The target is the flagellar FliJ protein from Clostridium.

Target sequence: MGQTYKFKLQRLLDLREKEEDGKKIVFMEALREKNRVEEELKSLEDSFQRYSTVNNNMSVTERKIQHHYLNLLNSTIDITQEKLKTDEERVTLTRKELVTAQVNKKIVGILKDKDQAAFIKEENRIEQIQNDEFALYGFIRECGRR

Starting antibody Fv, with heavy (HC) and light (LC) chains each numbered sequentially: VH: QVQLQESGPGLVAPSQSLSITCTVSGFFLKSRKINWVRQPPGKGLEWLGMINQEGTTAYNSALKSRLSISKDNSKSQVFLKMNSLHTDDTARYYCARSNTSGMNYWGQGTTVTVSS VL: DIVLTQSPASLSASVGETVTITCRASGNIENELAWYQQKQGKSPQLLVYYADVLKDGVPSRFSGSGSGTQYSLKINSLQPDDFGSYYCQHVDDITTFGGGTKLEIK

This is the structural model for those sequences.
Amino acid sequence: MGQTYKFKLQRLLDLREKEEDGKKIVFMEALREKNRVEEELKSLEDSFQRYSTVNNNMSVTERKIQHHYLNLLNSTIDITQEKLKTDEERVTLTRKELVTAQVNKKIVGILKDKDQAAFIKEENRIEQIQNDEFALYGFIRECGRR
Amino acid sequence: QVQLQESGPGLVAPSQSLSITCTVSGFFLKSRKINWVRQPPGKGLEWLGMINQEGTTAYNSALKSRLSISKDNSKSQVFLKMNSLHTDDTARYYCARSNTSGMNYWGQGTTVTVSS
Amino acid sequence: DIVLTQSPASLSASVGETVTITCRASGNIENELAWYQQKQGKSPQLLVYYADVLKDGVPSRFSGSGSGTQYSLKINSLQPDDFGSYYCQHVDDITTFGGGTKLEIK
Repeated sequence: MGQTYKFKLQRLLDLREKEEDGKKIVFMEALREKNRVEEELKSLEDSFQRYSTVNNNMSVTERKIQHHYLNLLNSTIDITQEKLKTDEERVTLTRKELVTAQVNKKIVGILKDKDQAAFIKEENRIEQIQNDEFALYGFIRECGRR
Repeated sequence: QVQLQESGPGLVAPSQSLSITCTVSGFFLKSRKINWVRQPPGKGLEWLGMINQEGTTAYNSALKSRLSISKDNSKSQVFLKMNSLHTDDTARYYCARSNTSGMNYWGQGTTVTVSS
Repeated sequence: DIVLTQSPASLSASVGETVTITCRASGNIENELAWYQQKQGKSPQLLVYYADVLKDGVPSRFSGSGSGTQYSLKINSLQPDDFGSYYCQHVDDITTFGGGTKLEIK
């Protein structure tokens, strides 16, 4: 006495899942780019620290070359820092879009849960009515035989 | 190698002021956000405040009137000042570097005891 | 301001067991949630961020989940090194921590 449950909005639920998956991919790509730029910034900062040491044996020409290189590193660090800031903003934006897609999917999922529960409850009600009818028919037959 | 190290007074009398210095290495302060967090003995973590790349600060609302955070980018130092100490301010004090993901680098912490 | 309520406050478990720690927010925090582990006498360590993204180097037996106001940290197949305290955090410019969960060996 059972029927297979089918959710009328299953295609919408599947679409919302696909939308969530797409937003997760975009978010993870943004996060990977931010992490890559963070590692680049660390490498530049390490290089700046390493080349900042003044060696007493350095010639005037060598000190000028070091100074020029440190200025280049500092400029590159500043540019990389601005890119990191932009990347962090994109991570925040793509995260919000992913969360929105997750909520949209969850709303339809909740509707499915409620609809499935109502289906099961109705199936149980119908079964009880049928069982009561069988008992009544049995009683009527018994009484009618004399 | 990213490092943060707190240095504080250890023991302070009630009603006095607390000053803790966070010295950082392996990164430039101008490019990162720094937070202060404390932990009383046997209790949980409590965020105190932060200072961002531009020098903008934010504080725990319950403690805001007593807190001041500043930094010196050229010295790679961040400073926490807390006024009007109570014995309840006894805790281990941490500085931590953070980004949008959370606090991914922490100092070892320094213990401050507020006692007569 | 957002209040984070962790449960349980304390938990005893054996090596090899699976445990789940929960964090409930007083309002929707849109998965801006991090989890930290703090071993006895050590500084906290970030484990999970954005509710379900595992930090590089953290063993895959740790996992985060949740949305809206309800979040969980699950630790499969506990190892001796996993015992300590766990904290959730709402990640924001003004931020808060949960009260903590102490995970002890049975």

Nothing here was made or measured, so all structures and binding effects are computed predictions.

## Mutant 1: LC E30M

With LC E30M, predicted binding is about the same as for the starting design, which remains the reference. LC Glu30, in CDR-L1, rests against the target's Val99, and methionine keeps that contact. In this background, a long side chain seems to serve with or without a charge.

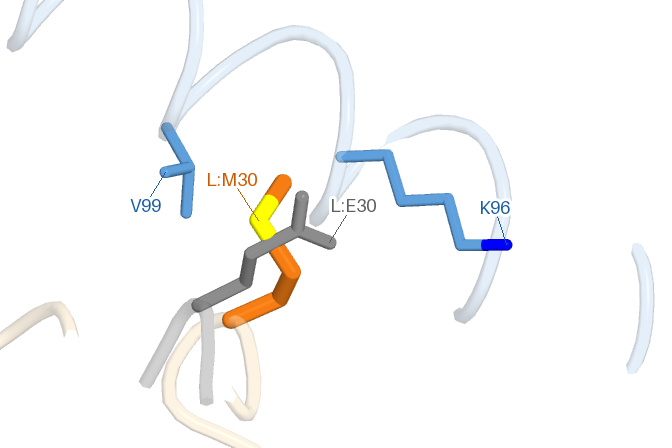
LC E30M near target Lys96 and Val99, with the old side chain gray, the new one orange and target residues blue. Here and below, any dashes link polar atoms that lie close in one sampled model; the text follows the consensus of the predictions, so the two can differ.

## Mutant 2: HC F28D

HC F28D is expected to hurt binding and is dropped. HC Phe28, in CDR-H1, lies against the target's Phe48 and Ile77, while its backbone hydrogen-bonds to target Glu45. The mutant cannot be placed reliably, but aspartate would plausibly leave that hydrophobic patch uncovered and bring a negative charge near Glu45.

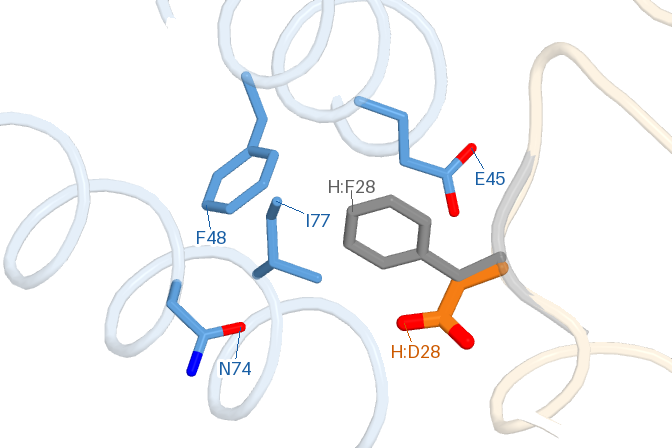
HC F28D overlaid on the reference pose, with target Glu45, Phe48, Asn74 and Ile77.

## Mutant 3: LC Y49L+D52S

LC Y49L+D52S scores above the reference in predicted binding and replaces it. The framework residue LC Tyr49 sits against target Leu31, which the new leucine only grazes. LC Asp52, in CDR-L2, brushes target Arg95, while serine makes no lasting contact.

The gains appear in CDR-L1. LC Asn31 gives up its contact with Arg95, but LC Glu32 now lies along that arginine and forms a salt bridge with it, and LC Glu30 adds a backbone hydrogen bond to it. This rearrangement may explain the improvement, though neither mutation can be credited separately.

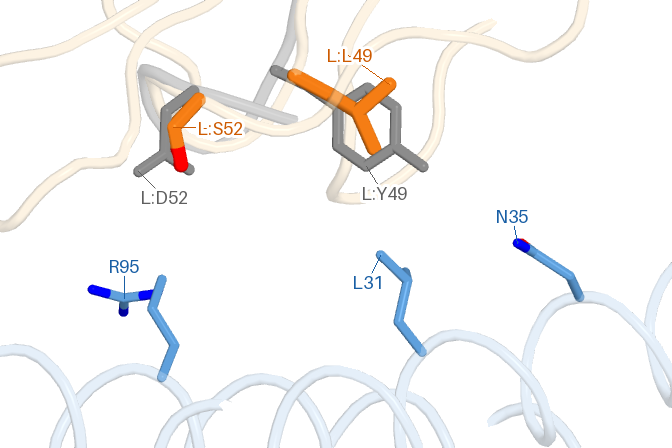
LC Y49L+D52S with target Leu31, Asn35 and Arg95.

## Mutant 4: HC K30M

Predicted binding is much weaker with HC K30M, so the lysine stays. In the reference, this CDR-H1 residue forms a salt bridge with target Asp78. Methionine has similar reach but no charge, and the model finds no dependable pose for the mutant. The positive charge is probably what matters here.

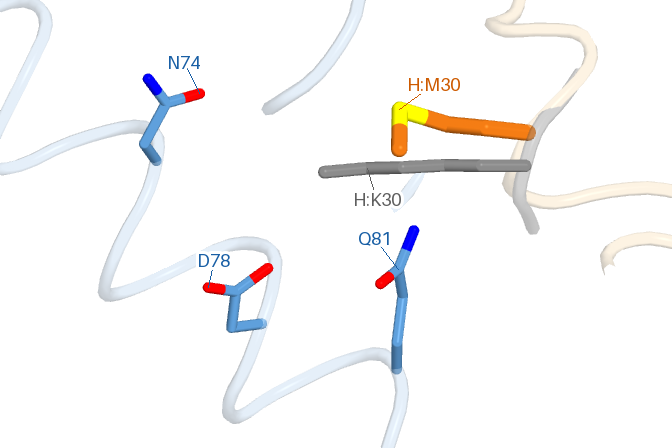
HC K30M with target Asn74, Asp78 and Gln81.

## Mutant 5: LC E30Q

LC E30Q falls below the reference in predicted binding and is not kept. Glutamine preserves the backbone hydrogen bond to target Arg95 but loses the contact with Val99, and LC Val53 also comes away from target Leu31. Since uncharged methionine was tolerated in the starting design, the lost packing may explain more than the lost charge.

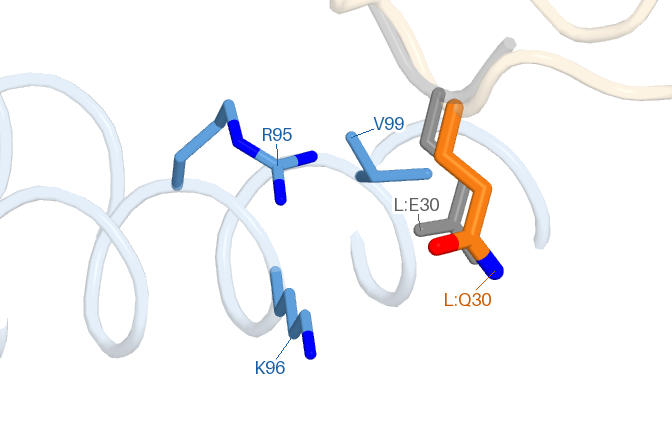
LC E30Q with target Arg95, Lys96 and Val99.

## Mutant 6: HC S31N + LC Y50R

Together, HC S31N + LC Y50R are expected to hurt binding badly, and both are discarded. HC Ser31, in CDR-H1, touches target Gln81. LC Tyr50, in CDR-L2, nestles among the target's Phe27, Leu31, Val91 and Arg95. The mutant's placement is uncertain. Arginine looks ill suited to a largely hydrophobic site that already holds a positive charge, but its effect cannot be separated from the asparagine's.

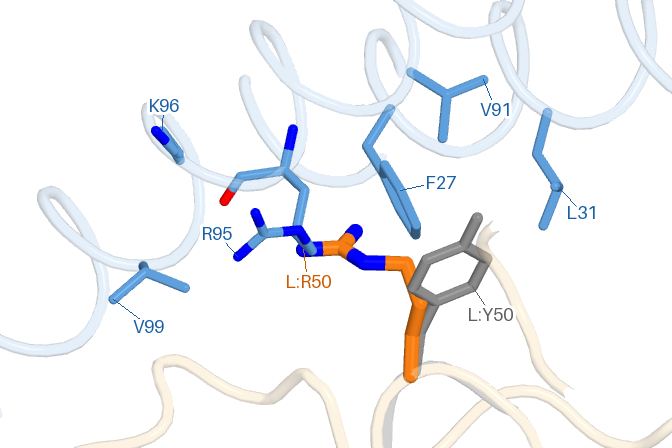
LC Y50R overlaid on the reference pose, with target Phe27, Leu31, Val91, Arg95, Lys96 and Val99.

## Mutant 7: LC E32Q

LC E32Q scores far below the reference in predicted binding and is set aside. LC Glu32 both packs against target Arg95 and pairs with its charge. Glutamine has nearly the same shape, yet no reliable pose emerges, which points to the salt bridge as the important part of the contact.

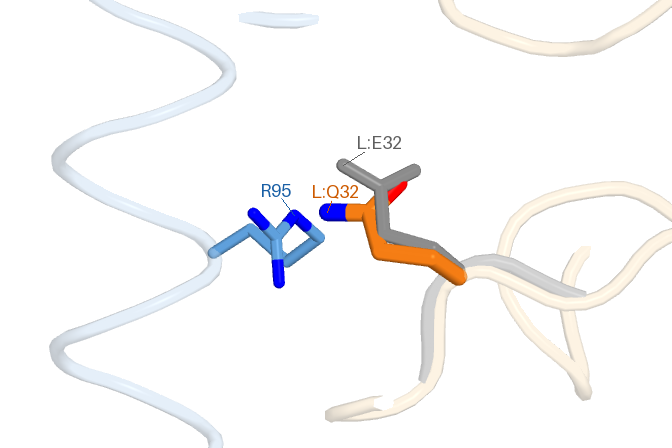
LC E32Q overlaid on the reference pose, with target Arg95.

## Mutant 8: LC Y50L

For LC Y50L, predicted binding is much weaker, and the reference stands. Leucine keeps the position hydrophobic, but the model no longer settles on a complex. It probably cannot span target Phe27, Leu31 and Val91 as the tyrosine ring does, or offer Arg95 a flat face to lie against.

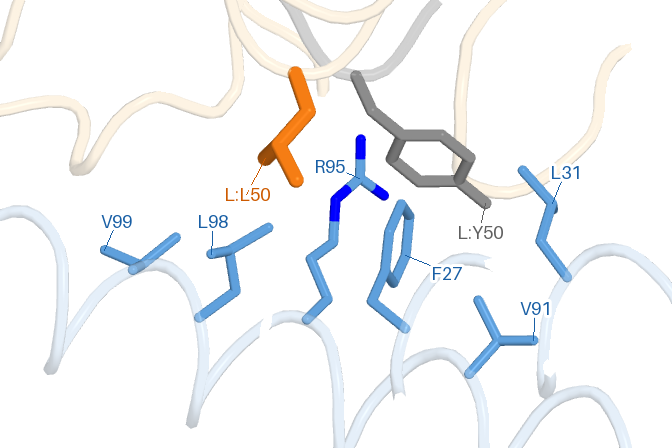
LC Y50L with target Phe27, Leu31, Val91, Arg95, Leu98 and Val99.

## Mutant 9: LC E32N

LC E32N is expected to hurt binding severely and is not carried forward. Asparagine is neutral and shorter than the glutamate that pairs with target Arg95, and the resulting pose is unreliable. Both amides tried here fare poorly, suggesting that hydrogen-bonding ability cannot replace the negative charge.

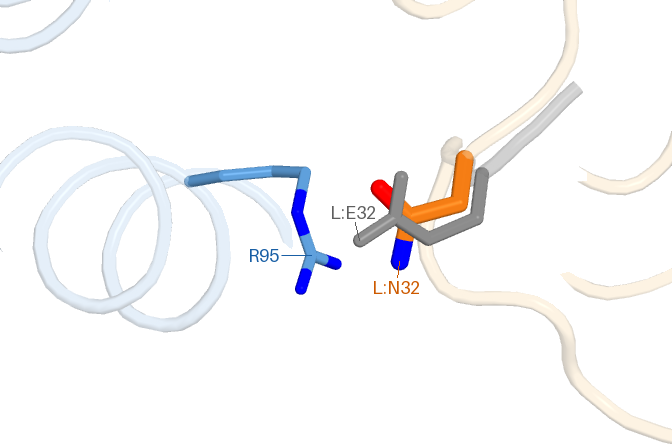
LC E32N with target Arg95.

## Mutant 10: LC E30D

Predicted binding is weaker with LC E30D, so glutamate is retained. The reference residue reaches target Val99 and hydrogen-bonds to Arg95 through its backbone, while the mutant has no trustworthy pose to compare. Aspartate keeps the charge but is a carbon shorter. Taken with methionine and glutamine, this suggests that the position benefits from a side chain able to settle against Val99.

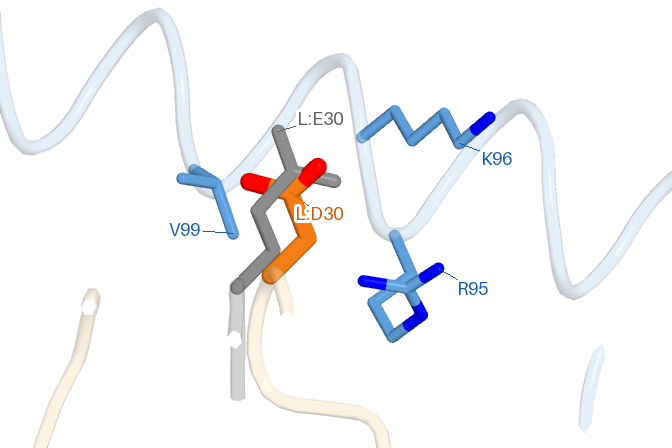
LC E30D with target Arg95, Lys96 and Val99.

## Mutant 11: HC T100N

HC T100N scores above the reference in predicted binding and becomes the new one. HC Thr100, in CDR-H3, rests on target Glu88, whereas asparagine only skims Glu88 and Thr92. That local change does not explain the gain. Elsewhere, LC Glu30 acquires a salt bridge with target Arg95, so a small shift in how the antibody sits may be responsible.

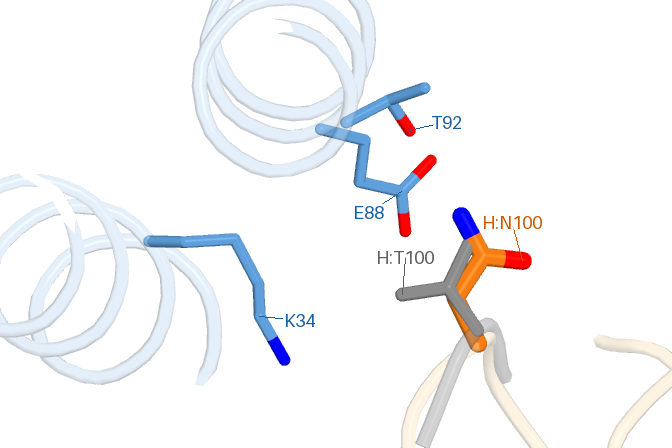
HC T100N with target Lys34, Glu88 and Thr92.

## Mutant 12: HC F28I + LC Y50K

With HC F28I + LC Y50K, predicted binding is far weaker, and neither mutation is kept. The pair removes the ring that covers target Glu45, Phe48 and Ile77 along with the ring set among Phe27, Leu31, Val91 and Arg95. No convincing pose remains. Isoleucine may cover too little surface and lysine may be repelled by Arg95, but their shares of the loss are unknown.

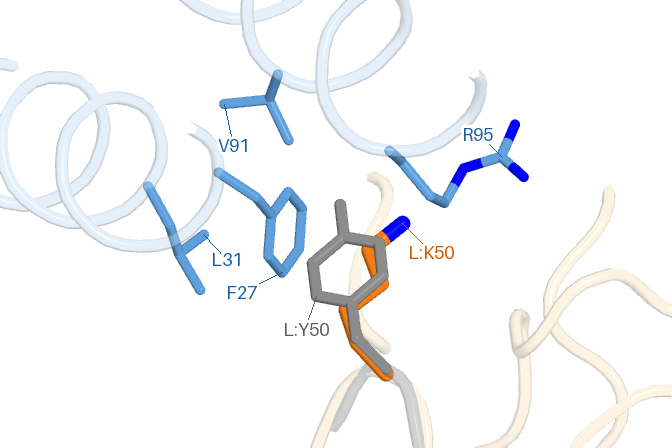
LC Y50K overlaid on the reference pose, with target Phe27, Leu31, Val91 and Arg95.

## Mutant 13: HC F28Q

HC F28Q lands far below the reference in predicted binding and is dropped. Glutamine puts a flexible polar group where the ring meets target Phe48 and Ile77, and the complex becomes uncertain. Because it is neutral, repulsion from Glu45 cannot account for every loss at this position. Missing ring contacts are the likelier common cause.

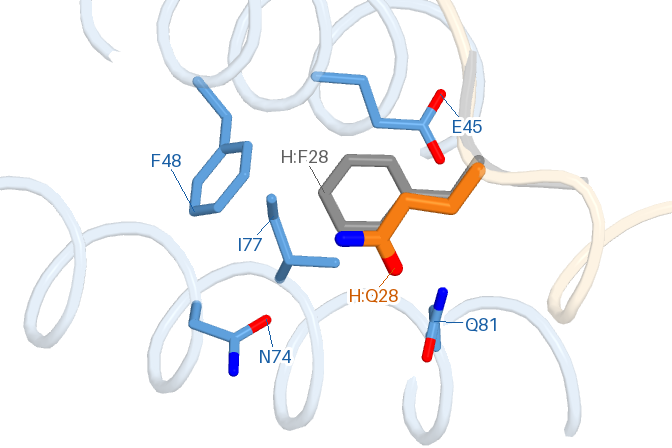
HC F28Q overlaid on the reference pose, with target Glu45, Phe48, Asn74, Ile77 and Gln81.

## Mutant 14: HC F28W

HC F28W is expected to hurt binding greatly, leaving the reference unchanged. Tryptophan is aromatic like phenylalanine, yet the mutant cannot be positioned with confidence. Its larger ring system may not fit against target Glu45, Phe48 and Ile77, so this site appears to select for size and shape as well as hydrophobicity.

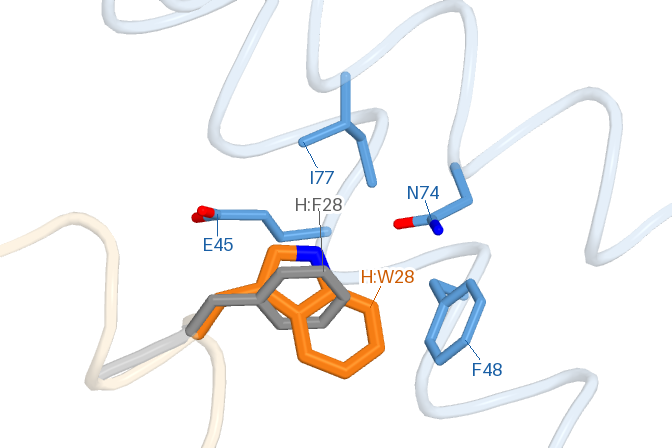
HC F28W overlaid on the reference pose, with target Glu45, Phe48, Asn74 and Ile77.

## Mutant 15: HC S31H

Predicted binding is stronger with HC S31H, which joins the reference. At this stage, HC Ser31 touches target Gln81 and hydrogen-bonds to Glu45, and histidine keeps only the Gln81 contact. HC Gln1 gains a backbone hydrogen bond to target Gln49, while HC Phe28 stops packing against Glu45 and HC Arg32 against Leu41. The histidine ring may offer Gln81 a broader surface, but these exchanges do not clearly explain the gain.

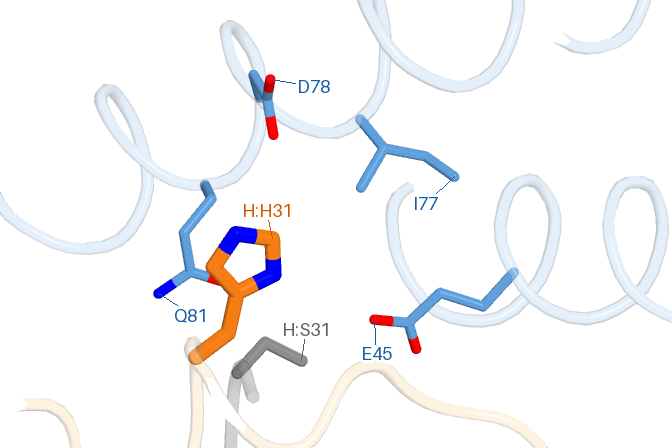
HC S31H with target Glu45, Ile77, Asp78 and Gln81.

## Mutant 16: LC Y50V

LC Y50V scores far below the reference in predicted binding and is discarded. Valine is probably too short to bridge target Phe27, Leu31, Val91 and Arg95, and the model gives no dependable placement. As with leucine, a smaller aliphatic side chain does not seem able to stand in for the ring.

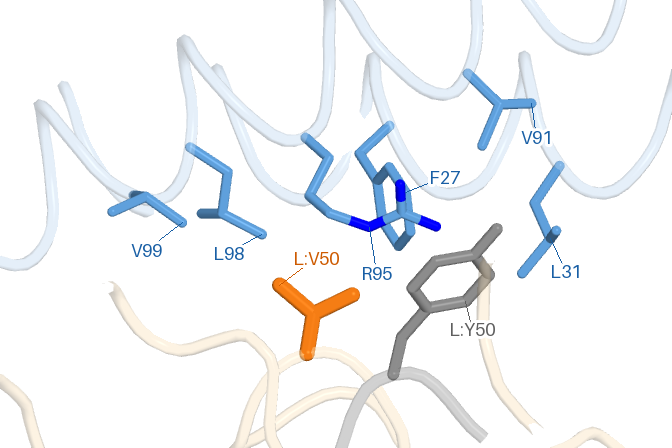
LC Y50V with target Phe27, Leu31, Val91, Arg95, Leu98 and Val99.

## The resulting design

The best design is mutant 15, which carries HC S31H+T100N and LC Y49L+D52S. Its predicted binding is far stronger than that of the starting design, and its interface is modelled with confidence.

Final sequence: VH: QVQLQESGPGLVAPSQSLSITCTVSGFFLKHRKINWVRQPPGKGLEWLGMINQEGTTAYNSALKSRLSISKDNSKSQVFLKMNSLHTDDTARYYCARSNNSGMNYWGQGTTVTVSS VL: DIVLTQSPASLSASVGETVTITCRASGNIENELAWYQQKQGKSPQLLVLYASVLKDGVPSRFSGSGSGTQYSLKINSLQPDDFGSYYCQHVDDITTFGGGTKLEIK

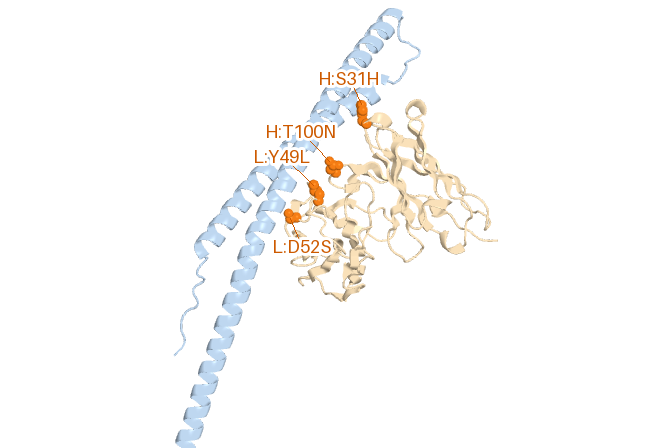
The final complex, with the target pale blue, the binder pale orange and the side chains that differ from the start as orange spheres.

## What FliJ favors in a binder

The predictions favor an aromatic ring on each of two patches of this helical surface: HC Phe28 against target Phe48 and Ile77, and LC Tyr50 among target Phe27, Leu31, Val91 and Arg95. LC Leu49 and Val53 add packing around target Leu31. Avoid polar residues or the bulkier tryptophan at HC 28, and smaller aliphatic residues at LC 50.

They also favor complementary charges. Target Arg95 calls for an acid at LC 32, where neutral amides fare badly. At LC 30, glutamate both pairs with Arg95 and reaches target Val99, and it is preferred to glutamine or aspartate. Keep HC Lys30, whose replacement is costly even though its salt bridge to target Asp78 is not among the final contacts. HC Arg32 pairs with target Glu45 and HC Asn99 hydrogen-bonds to target Glu38, though neither binder position was varied.

The predicted gains come from positions with lighter contacts: histidine at HC 31, asparagine at HC 100, and leucine at LC 49 together with serine at LC 52. The predictions favor varying such positions while preserving the rings and charge pairs.